Tuning a nanobody against a cupin protein

The target is a cupin domain-containing protein from Pseudomonadota: MPIHTLHFAPAACAPNHPRWPVILYLGAIPADEDAARAFETRFAAHGWQGGWRGEVYPYVHYHAHAHEVLGVARGRARLRLGAEAGRTVEVGPGDGILLPAGTAHQCLSATADFEVVAAYPPGQSPDLQTAPATEAQRRAIADLPAPPTDPLLGTGGAVAAHWAGHPPVSAGSGKLATLSRERLS

The starting binder is a nanobody (VHH): QVQLQESGGGLVQAGDSLRLSCAASGRTSSIKSVGWFRQAPGKEREFVAGINLIDGYTHYADFVKGRFTISRDNVKNTVYLQMNSLKPEDTAVYYCAASKRQPAYFRPSSLDYWGQGTQVTVSS

In silico complex, binder last:
Amino acid sequence: MPIHTLHFAPAACAPNHPRWPVILYLGAIPADEDAARAFETRFAAHGWQGGWRGEVYPYVHYHAHAHEVLGVARGRARLRLGAEAGRTVEVGPGDGILLPAGTAHQCLSATADFEVVAAYPPGQSPDLQTAPATEAQRRAIADLPAPPTDPLLGTGGAVAAHWAGHPPVSAGSGKLATLSRERLS
Amino acid sequence: QVQLQESGGGLVQAGDSLRLSCAASGRTSSIKSVGWFRQAPGKEREFVAGINLIDGYTHYADFVKGRFTISRDNVKNTVYLQMNSLKPEDTAVYYCAASKRQPAYFRPSSLDYWGQGTQVTVSS
């Protein structure tokens, strides 16, 4: 399973995370299964809670008090991650997207059947933010601890590898452009 | 199983206010969103207002802006539609609907449970 990381600098309309990348899990769940139930089962097995099925909002938003995982259960979408400082990615069935707190996200376009499964670490609930972060919100984002488990890989996994490592200075990436052109189906 | 019961409809004059209620019973913890829809005679059912229960975000159809407010009472498992400055074109049967999903757009096809509707009639 290919795993990609995307680091975003702060944007004017959203803070993004100061240290931790977005993690993309390409084809985490086989597309020919009941992927929604498979994501729900996988997230719950790793202690991620508060789940729902739904869509990604078409406007820029972020959560200051929760990390969020999305599993693509059906359809395809172009998602803007990281706002002005970020990248557009194409996602399809079976893909996982792990968003650290503060990360801007927005659906630019989607097929009519597009559906995600969402979940959050224990004790975290998503606050809906659509305005630039206050200083208090930036501190809350920076101070929110890494979850004890990766929502897809469990103990260790990509969270342990990338949310415990060095926070890079922001960078544009040719990898991101290549990734957004490679669609799994 | 979830049941939805609308109340608060009636006959009013243009400019008046009404508050509609949608009480949910059964397995209400499975509900992630609630929407109000309306259907006038000979017209398609159309979205009015919705609320996503996870993040509390509210959504309004363009024709509603500034006049209607959706809100919730989690203790009573009830969602409200406050309708102010009512116009004759607001005359319709108003339906409460709920979903196990948190949609970006409230479409009738995406709702899992429907109430039986309550009549709102606004006379000129």

The site centres on the target stretch from W52 to Y59, which runs from a strand into a loop, with E115, P126 and L128 nearby. The binder's CDR3 forms backbone hydrogen bonds with target R53 and E55, CDR2 reaches target W52, Y57 and L128, and CDR1 contributes a contact with W52. Residues are numbered sequentially along each chain, not by an antibody scheme.

All structures and effects on binding here are a prediction model's estimates, and none has been measured. Each trial makes one substitution in the running best, which is initially the starting design.

1. I54→E replaces a CDR2 isoleucine that rests against target W52 and P126. The variant scores far below the starting design, and the model cannot place it reliably. A carboxylate probably gains too little from these largely nonpolar rings to make up for the water it sheds.

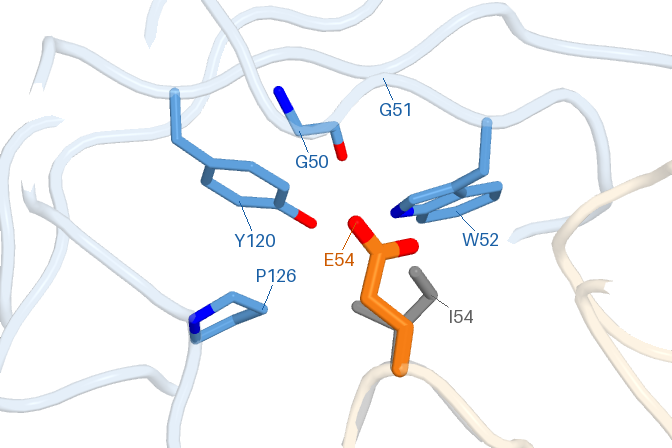
Binder I54→E overlaid on the earlier pose near target W52 and P126, with the old side chain gray, the new one orange and target residues blue. Here and below, any dashes link polar atoms that lie close in one sampled model; only those that persist from model to model count as bonds in the text.

2. R101→W changes a CDR3 arginine that forms a salt bridge with target E115 but also lies near the like charges of R53 and R74. The modelled interface deteriorates sharply, leaving no trustworthy pose. Losing the salt bridge and adding a rigid ring plausibly outweigh any relief from repulsion.

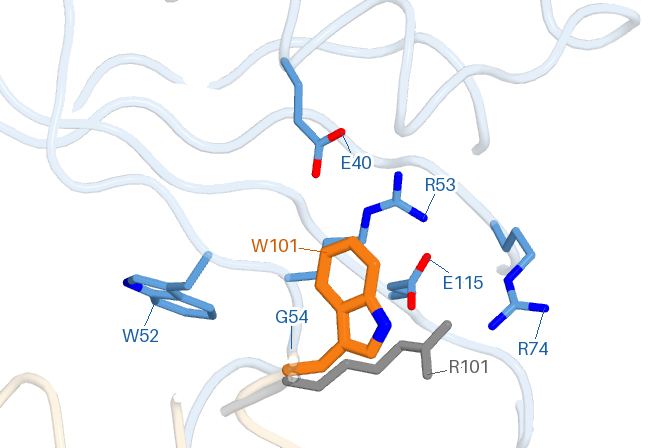
Binder R101→W overlaid on the earlier pose near target R53, R74 and E115.

3. P103→Y alters a CDR3 proline that only grazes target E55 and Y57. The result is a much poorer predicted binder, with an uncertain placement. The aromatic ring may be too bulky for this part of the loop.

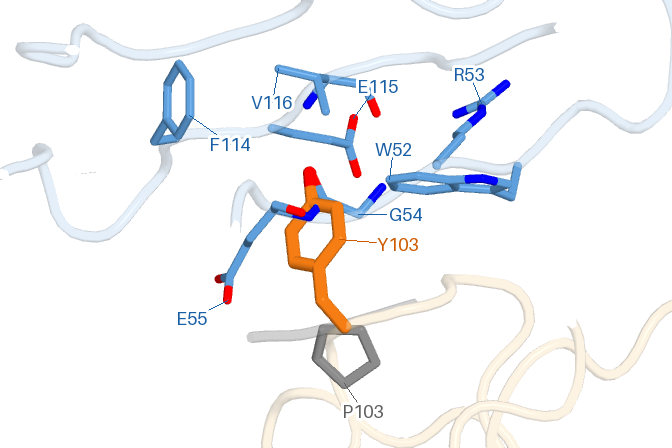
Binder P103→Y overlaid on the earlier pose near target W52, E55 and F114.

4. P103→L gives the same lightly contacting position an aliphatic side chain. This scores above the starting design and becomes the running best. Leucine makes as little contact as proline did, while binder Y57 gains a contact with target Y57 and binder I54 loses P126. The benefit may come from loop shape, since direct contacts do not explain it.

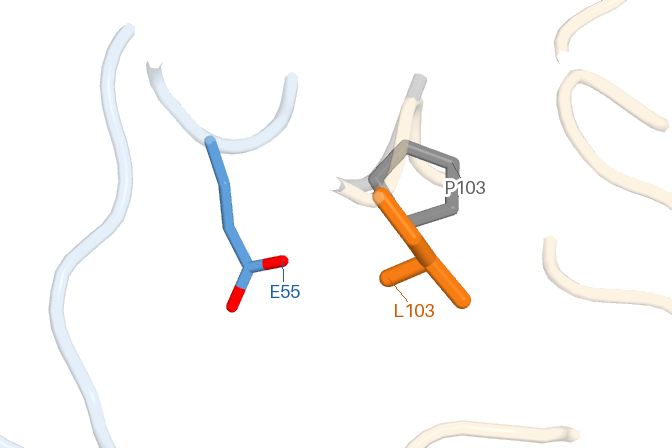
Binder P103→L beside target E55.

5. A104→Q lengthens a CDR3 alanine that lies against target E55 and Y57 and hydrogen bonds to E55 through its backbone. The substitution is predicted to be strongly deleterious, and no dependable pose emerges. With the backbone so close to the target, there may be little room beyond a methyl group.

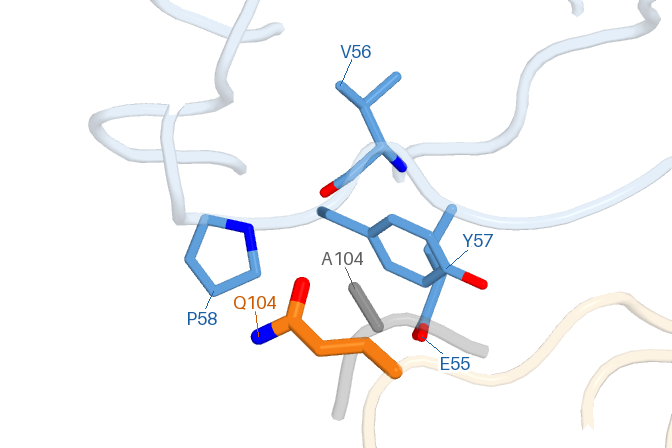
Binder A104→Q beside target E55, V56, Y57 and P58.

6. Q102→H changes a CDR3 glutamine that touches target W52, hydrogen bonds to target Y57 and pairs backbone to backbone with R53 and E55. The modelled interface improves, and H102 is carried forward. Histidine keeps all these interactions and also sits against Y57. Elsewhere, binder K32 and I54 regain W52 and P126 respectively, while binder R101 loses touch with R53. A compact polar ring seems to suit these aromatic neighbours.

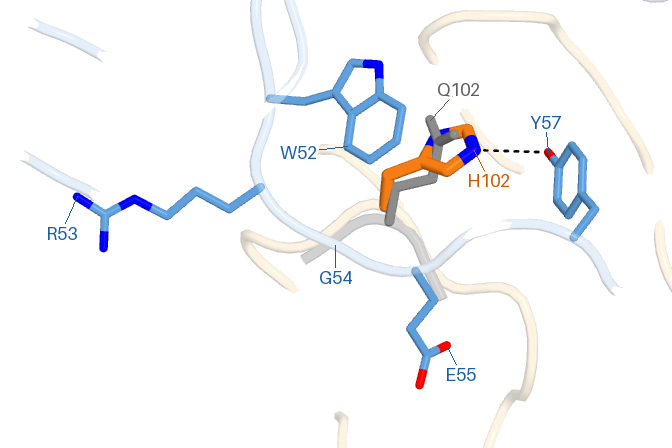
Binder Q102→H among target W52, R53, E55 and Y57.

7. R101→Q neutralizes the arginine, which now touches target G54, bridges to E115 and remains near R74. The variant scores below the running best. Glutamine contacts R53 and G54 and hydrogen bonds to E115, but a neutral bond is probably an incomplete replacement for the charge pair.

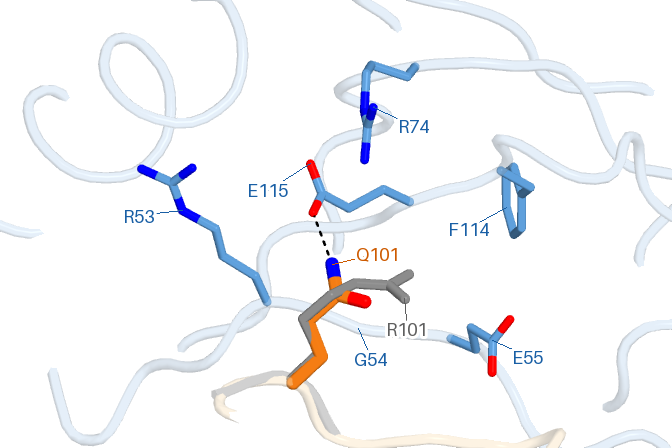
Binder R101→Q near target R53, G54, R74 and E115.

8. L103→N puts an amide in place of the leucine that skims target E55 and Y57. This is a far poorer predicted binder. Asparagine touches and hydrogen bonds to target Y57, but the pose shifts. Binder R101 gains a salt bridge with E55 and binder H59 meets target Y59, while binder K32 and I54 both lose W52, and I54 also loses P126. The new interactions apparently cannot repay that lost packing.

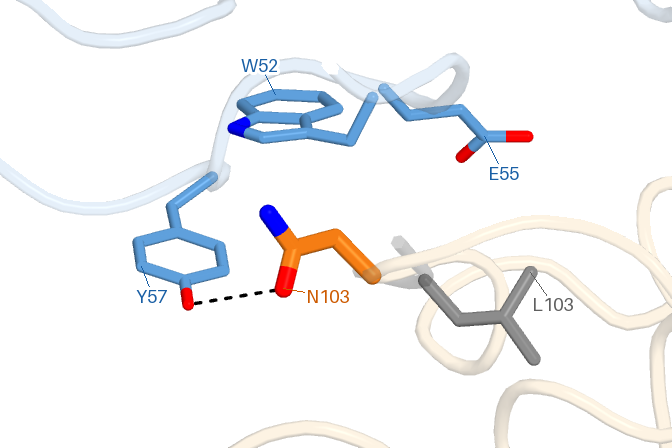
Binder L103→N near target W52, E55 and Y57.

9. A104→V adds two methyl groups to the alanine nestled against target E55 and Y57. The modelled interface deteriorates greatly. Valine keeps the backbone bond to E55 and additionally reaches V56 and P58, so the extra contacts may reflect crowding more than a good fit.

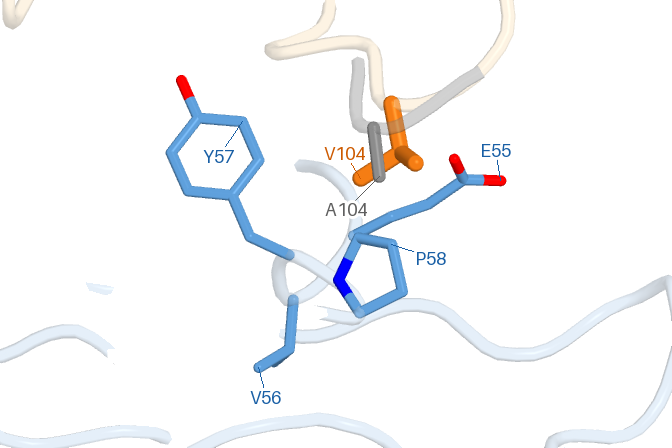
Binder A104→V beside target E55, V56, Y57 and P58.

10. Y57→G removes the binder's CDR2 tyrosine ring, which leans on target Y57 and L128. The substitution is predicted to be beneficial and joins the running best. Glycine hardly reaches either residue, but binder D55 now contacts P126 and binder H59 contacts target Y57. Removing the ring may let its neighbours settle closer.

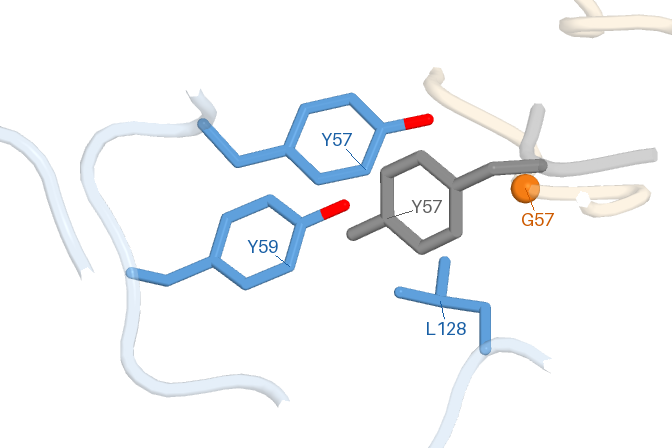
Binder Y57→G near target Y57, Y59 and L128.

11. A104→L tries a longer hydrophobic side chain at the alanine beside target E55 and Y57. It scores far below the running best. Leucine adds a contact with P58, but the backbone bonds to E55 from binder positions 104 and 105 both disappear. Binder Y105 also loses P58, and binder R101 loses G54. The added bulk seems to lever CDR3 away.

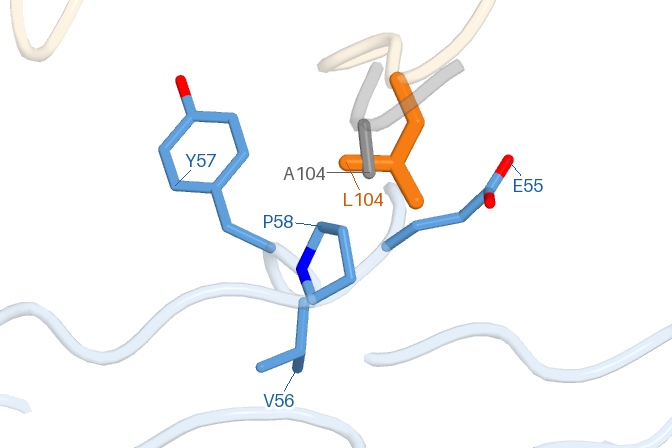
Binder A104→L beside target E55, V56, Y57 and P58.

12. R101→N shortens and neutralizes the arginine that touches target G54 and pairs with E115. The variant is a much poorer predicted binder, and the model settles on no convincing pose. Asparagine may be too short to preserve even the hydrogen bond that glutamine makes.

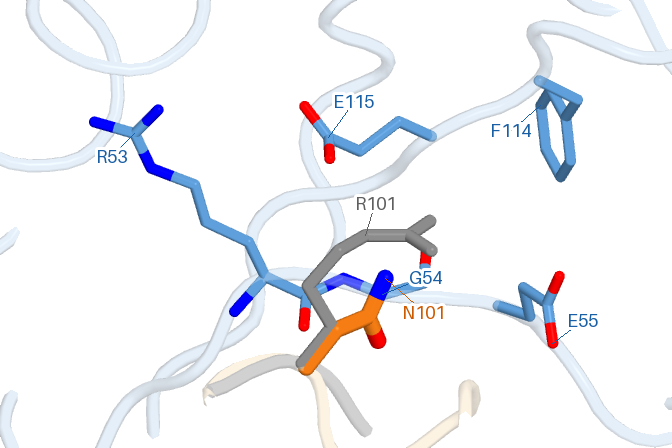
Binder R101→N overlaid on the earlier pose near target R53, G54 and E115.

13. H102→Y enlarges the ring that touches target W52 and Y57, at a position hydrogen bonded to R53, E55 and Y57. The modelled interface deteriorates. Tyrosine retains every one of these interactions, and binder N52 gains contact with target Y57. The contacts leave the decline unexplained, though the larger ring may fit less comfortably.

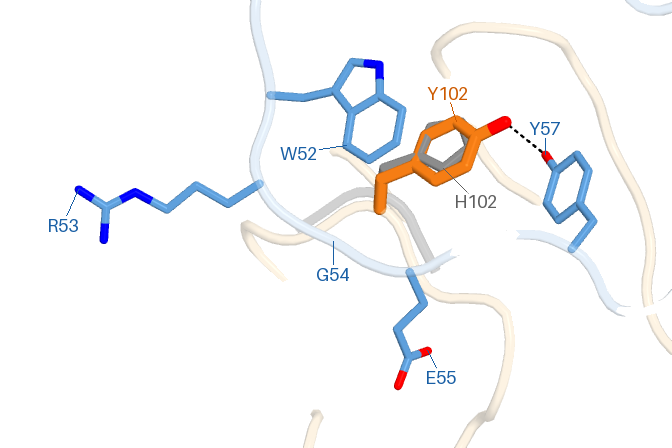
Binder H102→Y among target W52, R53, E55 and Y57.

14. I54→K introduces a positive charge at the isoleucine against target W52 and P126. The substitution is predicted to be deleterious. Lysine keeps both contacts, reaches Y120 and hydrogen bonds to the G50 backbone, while binder N52 gains contact with target Y57 and binder D55 loses P126. Its hydrocarbon stem may mimic isoleucine better than glutamate does, but either charge seems costly here.

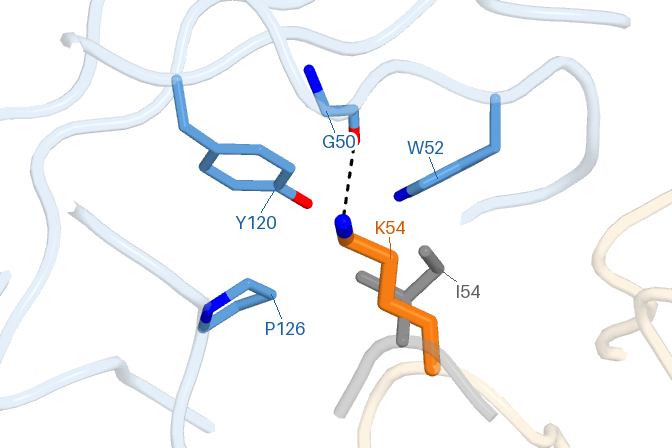
Binder I54→K near target G50, W52, Y120 and P126.

15. Y105→E replaces a CDR3 tyrosine that rests on target P58 and hydrogen bonds to E55 through its backbone. The change is predicted to be roughly neutral, and tyrosine stays. Glutamate loses P58 but keeps the backbone bond, suggesting that the ring contributes little.

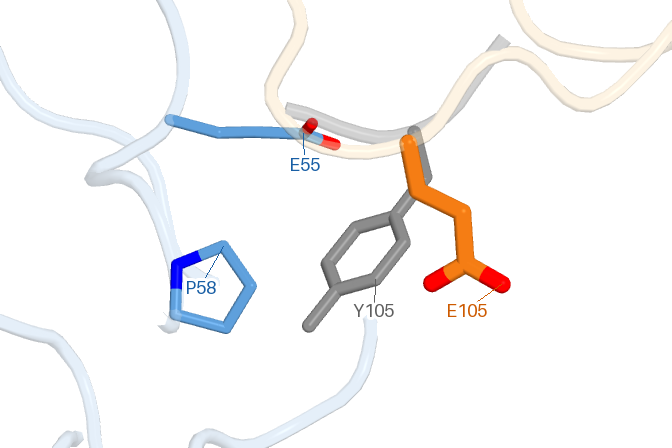
Binder Y105→E near target E55 and P58.

16. K32→R exchanges one positive side chain for another where CDR1 touches target W52. The variant scores about level with the running best, so lysine remains. Arginine preserves the W52 contact and adds a hydrogen bond to the G51 backbone, which may merely replace a bond to water.

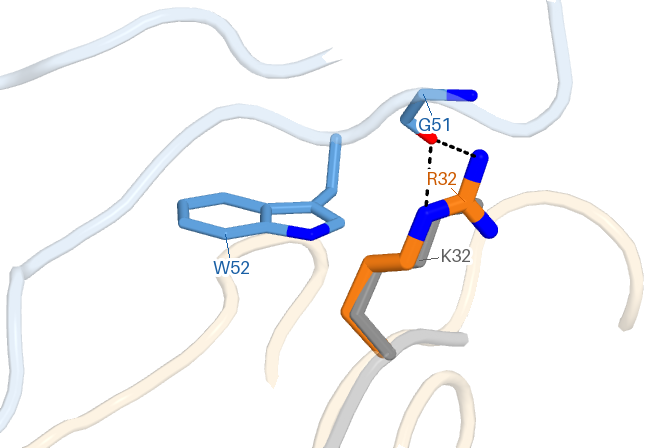
Binder K32→R beside target G51 and W52.

17. D55→H changes a CDR2 aspartate that hydrogen bonds to target Y57 and touches Y57, P126 and L128. The modelled interface deteriorates substantially. Histidine keeps the packing and adds D127, but the hydrogen bond is gone. A small carboxylate is probably better suited to accepting a bond from the tyrosine hydroxyl.

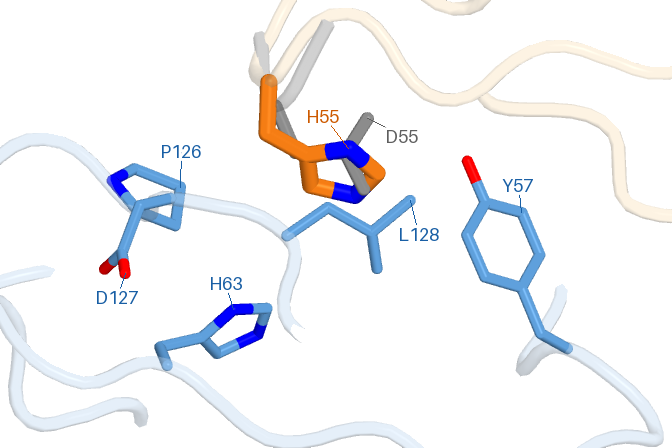
Binder D55→H near target Y57, P126, D127 and L128.

18. N52→I swaps a CDR2 asparagine, also hydrogen bonded to target Y57, for a nonpolar residue of similar size. It is a poorer predicted binder. Isoleucine touches Y57 but cannot hydrogen bond through its side chain, which likely accounts for the loss.

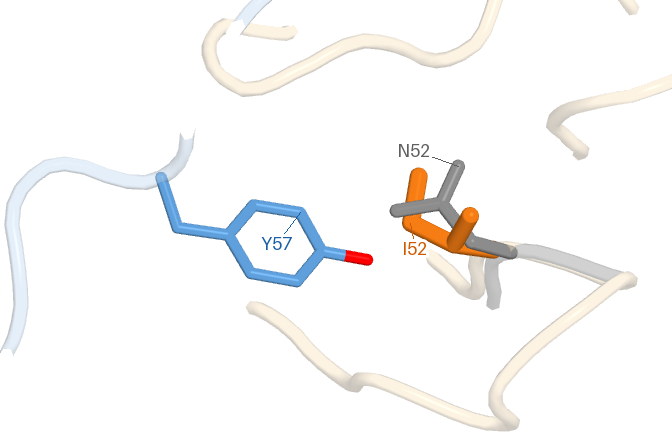
Binder N52→I beside target Y57.

The best design overall is the one from trial 10, carrying Y57→G, Q102→H and P103→L. It scores far above the starting design and has a confidently predicted interface: QVQLQESGGGLVQAGDSLRLSCAASGRTSSIKSVGWFRQAPGKEREFVAGINLIDGGTHYADFVKGRFTISRDNVKNTVYLQMNSLKPEDTAVYYCAASKRHLAYFRPSSLDYWGQGTQVTVSS

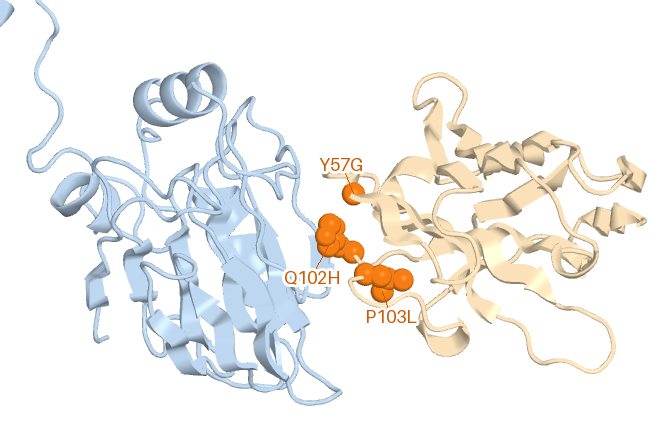
The final complex, with the target pale blue, the binder pale orange and side chains that differ from the start shown as orange spheres.

Against this target, the predictions favor a CDR3 that lies close along R53 to E55, held by backbone hydrogen bonds from binder positions 102, 104 and 105. Position 101 does best with a long, positive side chain that reaches target E115. Position 102 favors histidine against target W52 and Y57, position 103 favors leucine despite its slight contact, and position 104 favors a residue as small as alanine.

In CDR2, the predictions favor hydrophobic I54 against target W52 and P126, small polar N52 and D55 as hydrogen bond partners for target Y57, and glycine over tyrosine at binder position 57. Positions 32 and 105 each tolerate the one alternative tried. The changes to avoid are added bulk at 104, charge at 54, tyrosine at 102 or 103, asparagine at 103, and loss of the bonds to target E115 or Y57. Extra contacts alone are a poor guide, since several variants gain them and still fall in predicted binding.